Designing a minibinder against a YokE-like PH domain

The site on this YokE-like PH domain-containing protein, from an unclassified Nitrospirota bacterium, poses a problem of mixed chemistry. Its strands and flanking loops expose oily and aromatic side chains among charged ones, so a partner must cover nonpolar surface without stranding polar groups away from water.

Target sequence: MENDLIARLKEVLTDKNYRDIPLDFVVEHVREAVKGRAIKAFHVNEHIPNGYEDQGAFNLLIVTAGNHLFDCVVGEEYFRYDAVAIKAIDKVQVIDGQWENKETNKTEQFLSLRLSHGDESHIALSLDDAERPSLKALADTILTVRNPEP

Starting binder, a helical protein of 73 residues: SNEERMSELIFNIMKLLAENGIDKYVAGGAFVYLMKKGPDSPDKVYALAKEWLAENNVEFDLELLEELVSKYR

Every structure and change in binding described here is computed, not measured. Each trial makes one or two swaps in the incumbent, the best design so far, and is judged against it. Swapped residues always belong to the binder.

1. Q: Is methionine in place of Phe11, with tryptophan in place of Phe31, predicted to improve or worsen binding? A: To worsen it, so the starting design stays. On the first helix, Met11 still meets target Phe110 but trades Gly97 for Ile95. On the second, Trp31 leaves target Ile95 and Phe110 for Ile123 and Ala124. The original rings may fit this nonpolar patch better, though neither swap can be blamed alone.

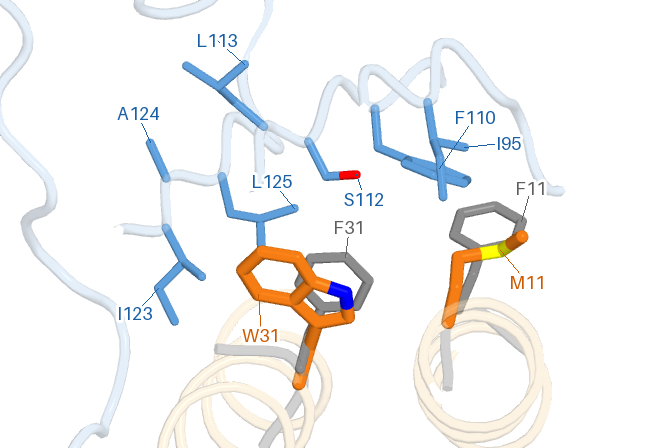
Tryptophan in place of Phe31 and methionine in place of Phe11 (old side chains gray, new orange), with target Ile95, Phe110 and Ile123 in blue. The close-ups each come from a single predicted structure, whose polar contacts are dashed; the description keeps to bonds found in a majority of the models.

2. Q: Is the variant with phenylalanine in place of Lys24 and alanine in place of Lys36 predicted to be the better binder? A: No, predicted far worse, and it is dropped. Both sit on the second helix. Phe24 lies against target Trp99 and Leu127 but cannot keep lysine's salt bridge to Asp128. Ala36 only grazes target Ile123, on which Lys36 rests. Either loss could contribute.

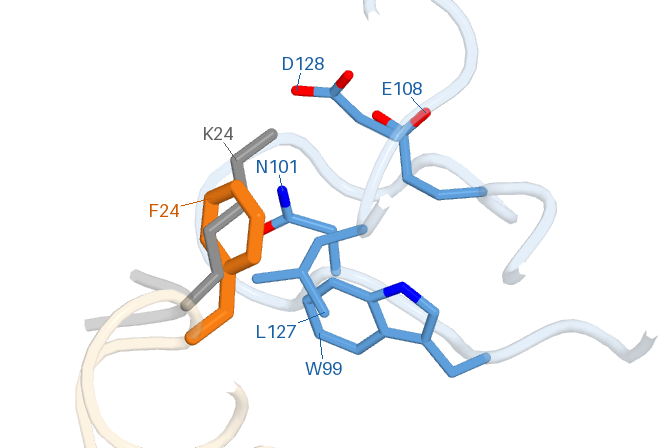
Phenylalanine in place of Lys24, with target Trp99, Leu127 and Asp128.

3. Q: Would alanine in place of Gly21 and glutamine in place of Gly28 likely compromise the binder's hold? A: Yes, a weaker hold is predicted, and both glycines stay. Loop position 21 has no lasting target contact either way. On the second helix, Gly28 skims target Leu125, whereas Gln28 presses against Leu125 and Leu127 and hydrogen-bonds to the Glu46 backbone. These added contacts do not explain the decline; crowding or loop strain might.

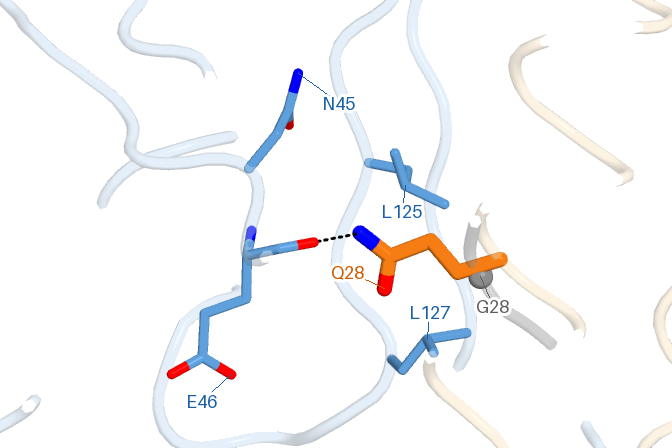
Glutamine in place of Gly28, with target Glu46, Leu125 and Leu127.

4. Q: Is predicted binding preserved, improved or reduced with valine in place of Tyr25 and tryptophan in place of Asn56? A: Preserved, so the incumbent stands. Val25, on the second helix, keeps target His47 and exchanges Leu127 for Glu46. On the third helix, Trp56 covers target loop residues Ile48, Pro49 and Asn50, a stretch that asparagine hardly reaches. The effects may cancel, or both may be small.

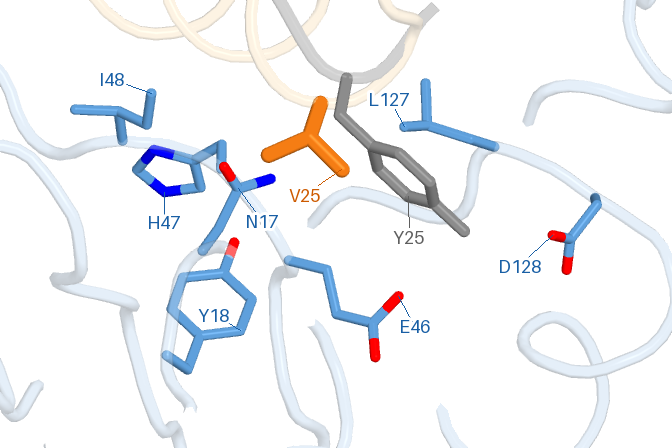
Valine in place of Tyr25, with target Glu46, His47 and Leu127.

5. Q: How would you describe the impact of aspartate in place of Glu4 and leucine in place of Met35? A: Positive, by prediction, and this becomes the incumbent. On the first helix, Glu4 has no steady partner, while the shorter Asp4 forms a salt bridge with target Lys91. Leu35 sits against target Arg114 and Ile123, as methionine does. The new charge pair is a plausible cause, but leucine's branched, less flexible shape could also help.

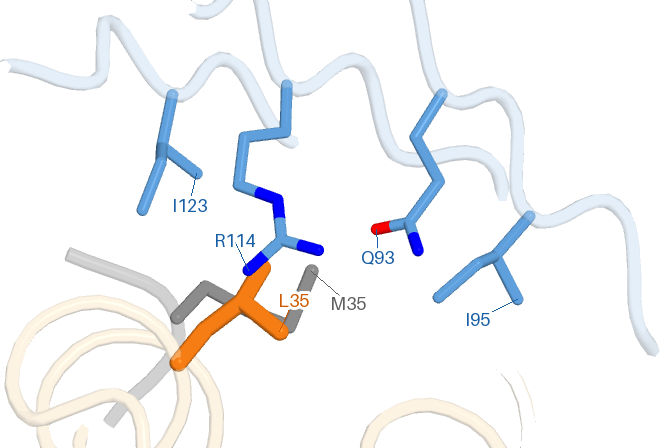
Leucine in place of Met35, with target Arg114 and Ile123.

6. Q: Can you tell me whether asparagine in place of Ser7, with alanine in place of Tyr25, improves or worsens predicted binding? A: It worsens it, and neither is kept. Ser7, on the first helix, hydrogen-bonds to target Gln93; Asn7 instead brings a polar side chain against oily Ile95. Ala25 retains target His47 and gains a backbone hydrogen bond with Ile48, but loses Leu127. Binder Glu19 also parts from target Glu100, so the cost may be spread out.

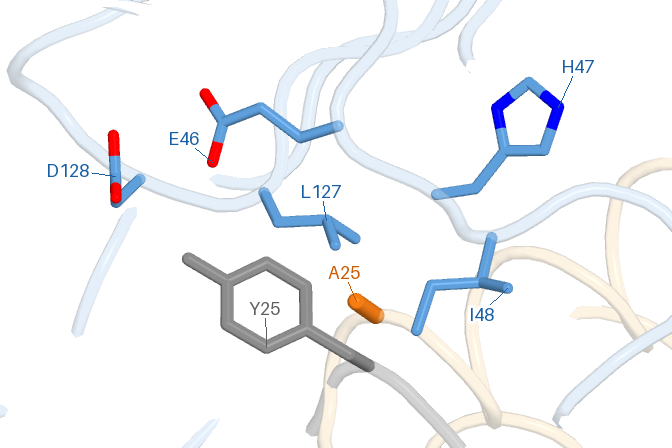
Alanine in place of Tyr25, with target His47, Ile48 and Leu127.

7. Q: Is the variant with glutamine in place of Lys36 predicted to bind better? A: No, predicted comparable, and lysine stays. Gln36 maintains the contact with target Ile123 and adds a hydrogen bond to the Ser121 backbone. The positive charge therefore seems dispensable, and the new bond may merely replace one made with water.

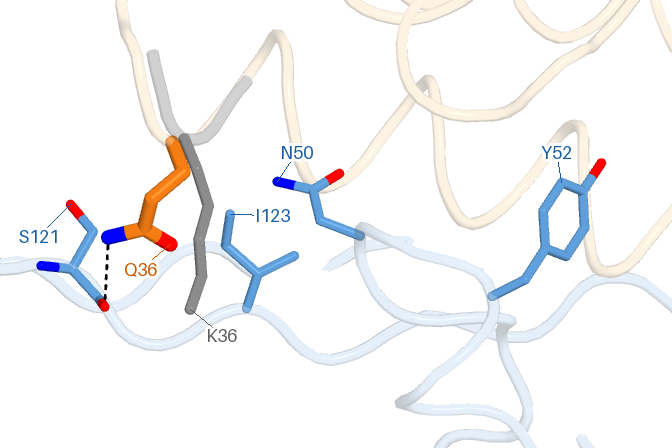
Glutamine in place of Lys36, with target Ser121 and Ile123.

8. Q: Would lysine in place of Glu19 and methionine in place of Tyr25 likely loosen the hold? A: Yes, the predicted loss is large, and both are discarded. Glu19, on the first helix, touches target Glu100 and hydrogen-bonds to its backbone. Lys19 gives this up for a backbone hydrogen bond with target Lys102, perhaps bringing like charges together. Met25 keeps tyrosine's target partners and adds Glu46 and Ile48. The charge reversal is suspect, but it is not tested alone.

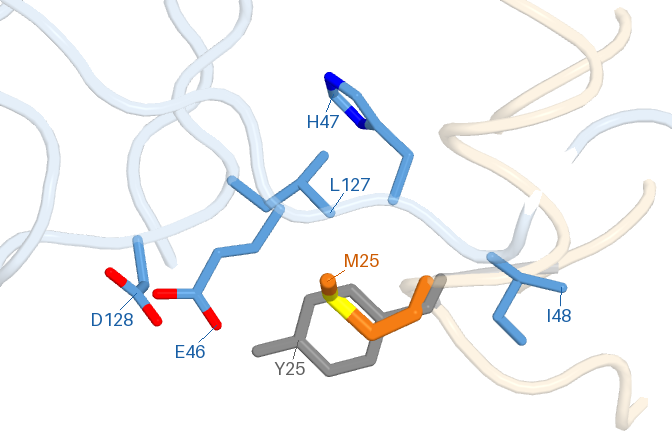
Methionine in place of Tyr25, with target Glu46, His47, Ile48 and Leu127.

9. Q: Is modelled binding preserved, improved or reduced with aspartate in place of Glu3 and valine in place of Ala18? A: Improved, and both first-helix swaps carry forward. Asp3 retains the salt bridges to target Lys91 and Arg114. Val18 offers target Trp99 more nonpolar surface than alanine does, and binder Met14 and Glu19 now meet that ring too. Fuller burial of the tryptophan may outweigh the lost bridge between binder Lys24 and target Asp128, although the credit cannot be divided between the swaps.

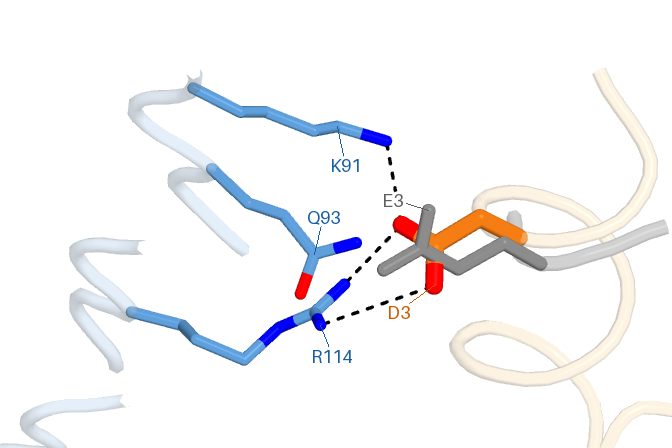
Aspartate in place of Glu3, with target Lys91, Gln93 and Arg114.

10. Q: What is the expected impact of phenylalanine in place of Glu19 and arginine in place of Lys36? A: Strongly negative, so the incumbent stays. Phe19 leans on target Lys102 but lacks glutamate's backbone hydrogen bond there and its contact with Trp99. Binder Val18 loses that tryptophan as well. Arg36 meets target Ile123 just as lysine does, which suggests, without proving, that the trouble lies along the first helix.

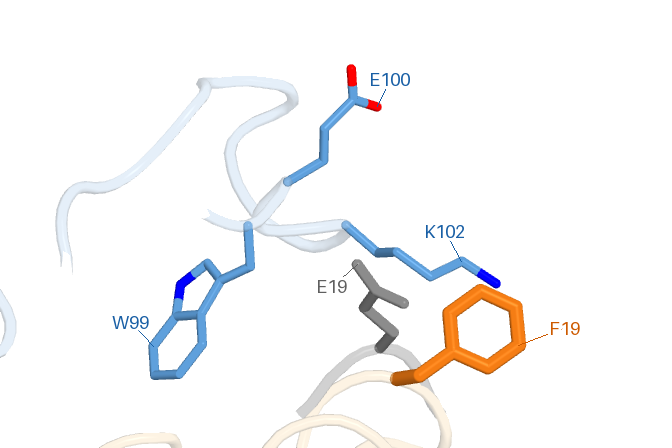
Phenylalanine in place of Glu19, with target Trp99, Glu100 and Lys102.

11. Q: Does alanine in place of Glu19, with glutamate in place of Gly28, improve or worsen computed binding? A: It worsens it greatly, and neither is adopted. Ala19 loses target Trp99 and only brushes Lys102. Glu28 puts a charged side chain against target Leu125 and Leu127, which glycine scarcely contacts, and binder Lys24 lets go of that same Leu127. Both the shortened side chain and the acid among leucines could be costly.

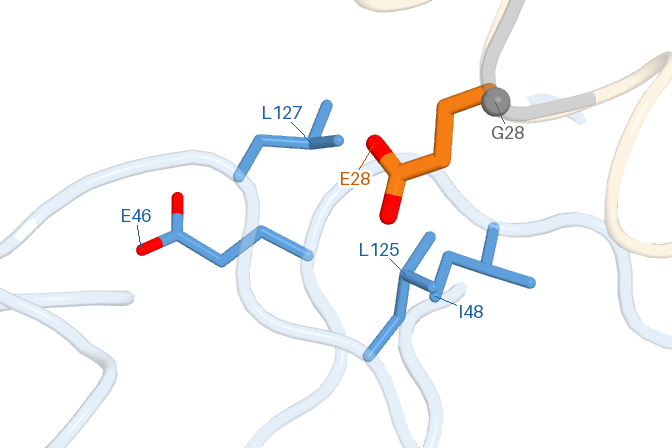
Glutamate in place of Gly28, with target Glu46, Leu125 and Leu127.

12. Q: Is the variant with asparagine in place of Phe11 predicted to be the better binder? A: No, predicted far worse, so phenylalanine remains. Its ring spans target Ile95, Gly97 and Phe110. Asn11 no longer reaches that glycine, and binder Phe31 loses target Ile95 and Phe110. This lone swap suggests that a large nonpolar ring fills the space above the target's glycine and supports the surrounding cluster, as a small amide cannot.

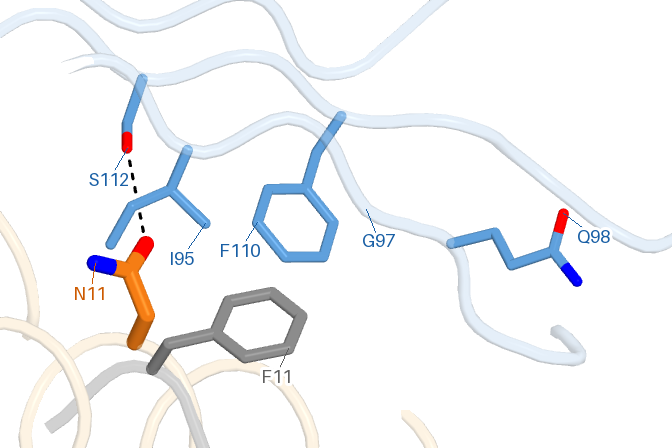
Asparagine in place of Phe11, with target Ile95, Gly97 and Phe110.

13. Q: Would alanine in place of Gly28 likely compromise the hold? A: Unlikely; it is predicted to tighten, making this the incumbent. Where glycine only skims the target's leucines, the added methyl group settles against Leu127, with no other contacts changing. It probably fills a small gap without the bulk or polarity of glutamine and glutamate. Alanine also favors a helix more than glycine does.

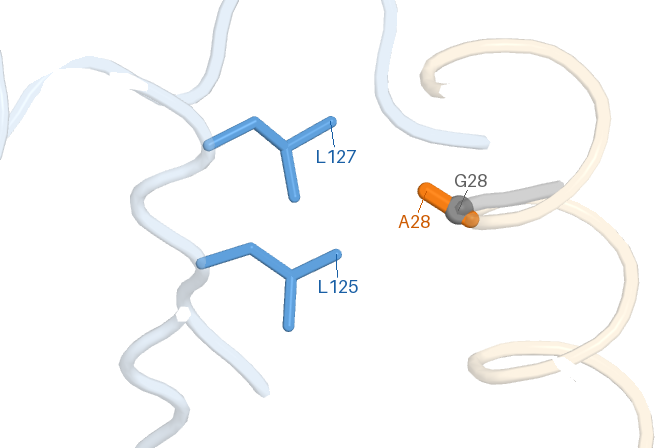
Alanine in place of Gly28, with target Leu125 and Leu127.

14. Q: Is predicted binding preserved, improved or reduced with asparagine in place of Phe11 and serine in place of Lys15? A: Sharply reduced, and the pair is dropped. Asn11 hydrogen-bonds to the backbone of target Asp96 but again misses Gly97. Ser15, a helical turn along, keeps the bond to the target's Gln98 backbone but loses Trp99. Since asparagine alone brings a large predicted loss, serine's share is unclear.

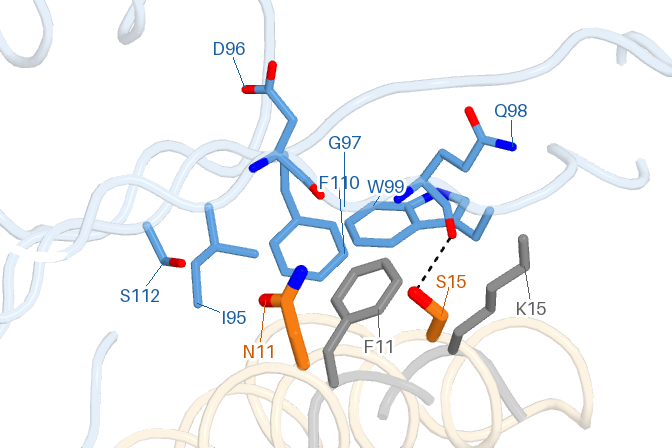
Asparagine in place of Phe11 and serine in place of Lys15, with target Asp96, Gly97, Gln98 and Trp99.

15. Q: How would you describe the impact of lysine in place of Asn57 and isoleucine in place of Val58? A: Negligible, by prediction, and the incumbent is unchanged. Neither loop position engages the target steadily before or after, which probably explains the indifference.

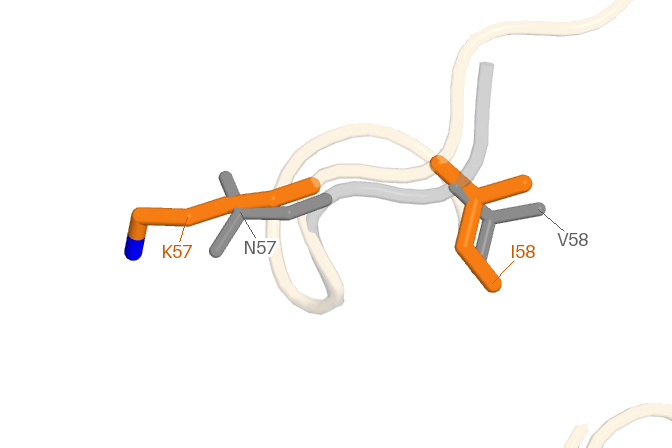
Lysine in place of Asn57 and isoleucine in place of Val58, with no target residue near enough to draw.

16. Q: Does glutamine in place of Phe11, with glutamate in place of Lys36, improve or worsen predicted binding? A: It worsens it greatly, and neither is kept. Gln11 touches target Ile95 and Phe110 but, like methionine and asparagine, leaves Gly97 uncovered. Glu36 stays against target Ile123, while binder Val32 loses target Leu125. The missing ring is the likelier cause, though the charge reversal may add to it.

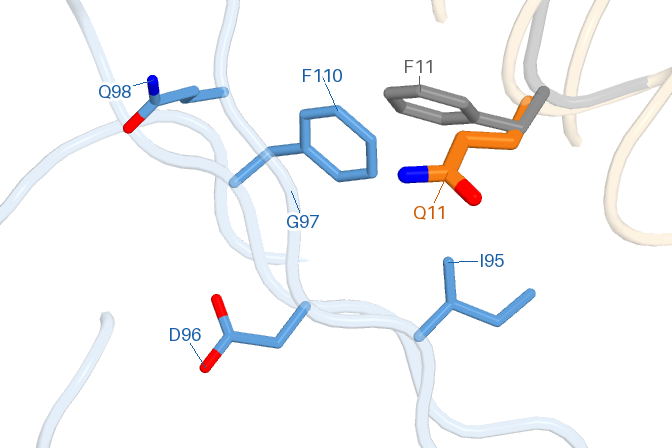
Glutamine in place of Phe11, with target Ile95, Gly97 and Phe110.

The best design comes from trial 13 and carries Asp3, Asp4, Val18, Ala28 and Leu35. It is predicted to bind far better than the start, with a confidently modelled interface.

Final sequence: SNDDRMSELIFNIMKLLVENGIDKYVAAGAFVYLLKKGPDSPDKVYALAKEWLAENNVEFDLELLEELVSKYR

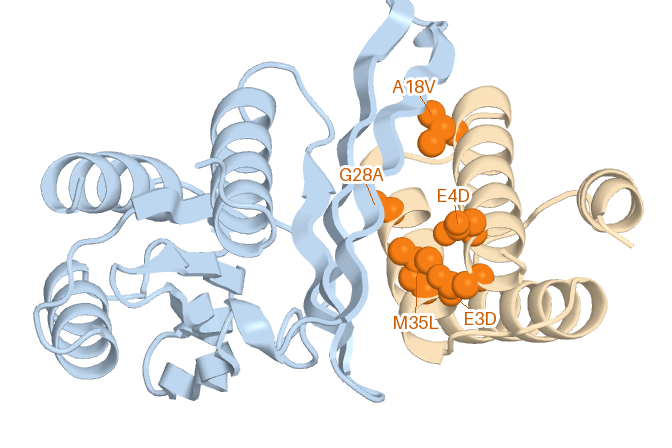
The final complex, target pale blue and binder pale orange, with side chains that differ from the start as orange spheres.

The predictions favor a nonpolar center carried by the binder's first two helices. Phe11 and Phe31 cover target Ile95 and Phe110, while Met14, Lys15 and Val18 gather around target Trp99. Small, nonpolar Ala28 suits target Leu127, which binder Tyr25 also meets, and aliphatic Val32 and Leu35 lie against target Ile123.

Around that center, they favor matched polar groups: acids at binder positions 3 and 4 facing target Lys91 and Arg114, Ser7 bonding to target Gln93, Glu19 beside target Glu100 and Lys102, and Lys24 pairing with a target acid, Glu108 in the final model. Binder position 36 accepts lysine or glutamine.

The clearest thing to avoid is a small polar residue in place of Phe11. On the weaker evidence of paired swaps, the predictions also disfavor replacing binder Glu19 or Lys24, enlarging Phe31, or putting a long polar side chain at position 28.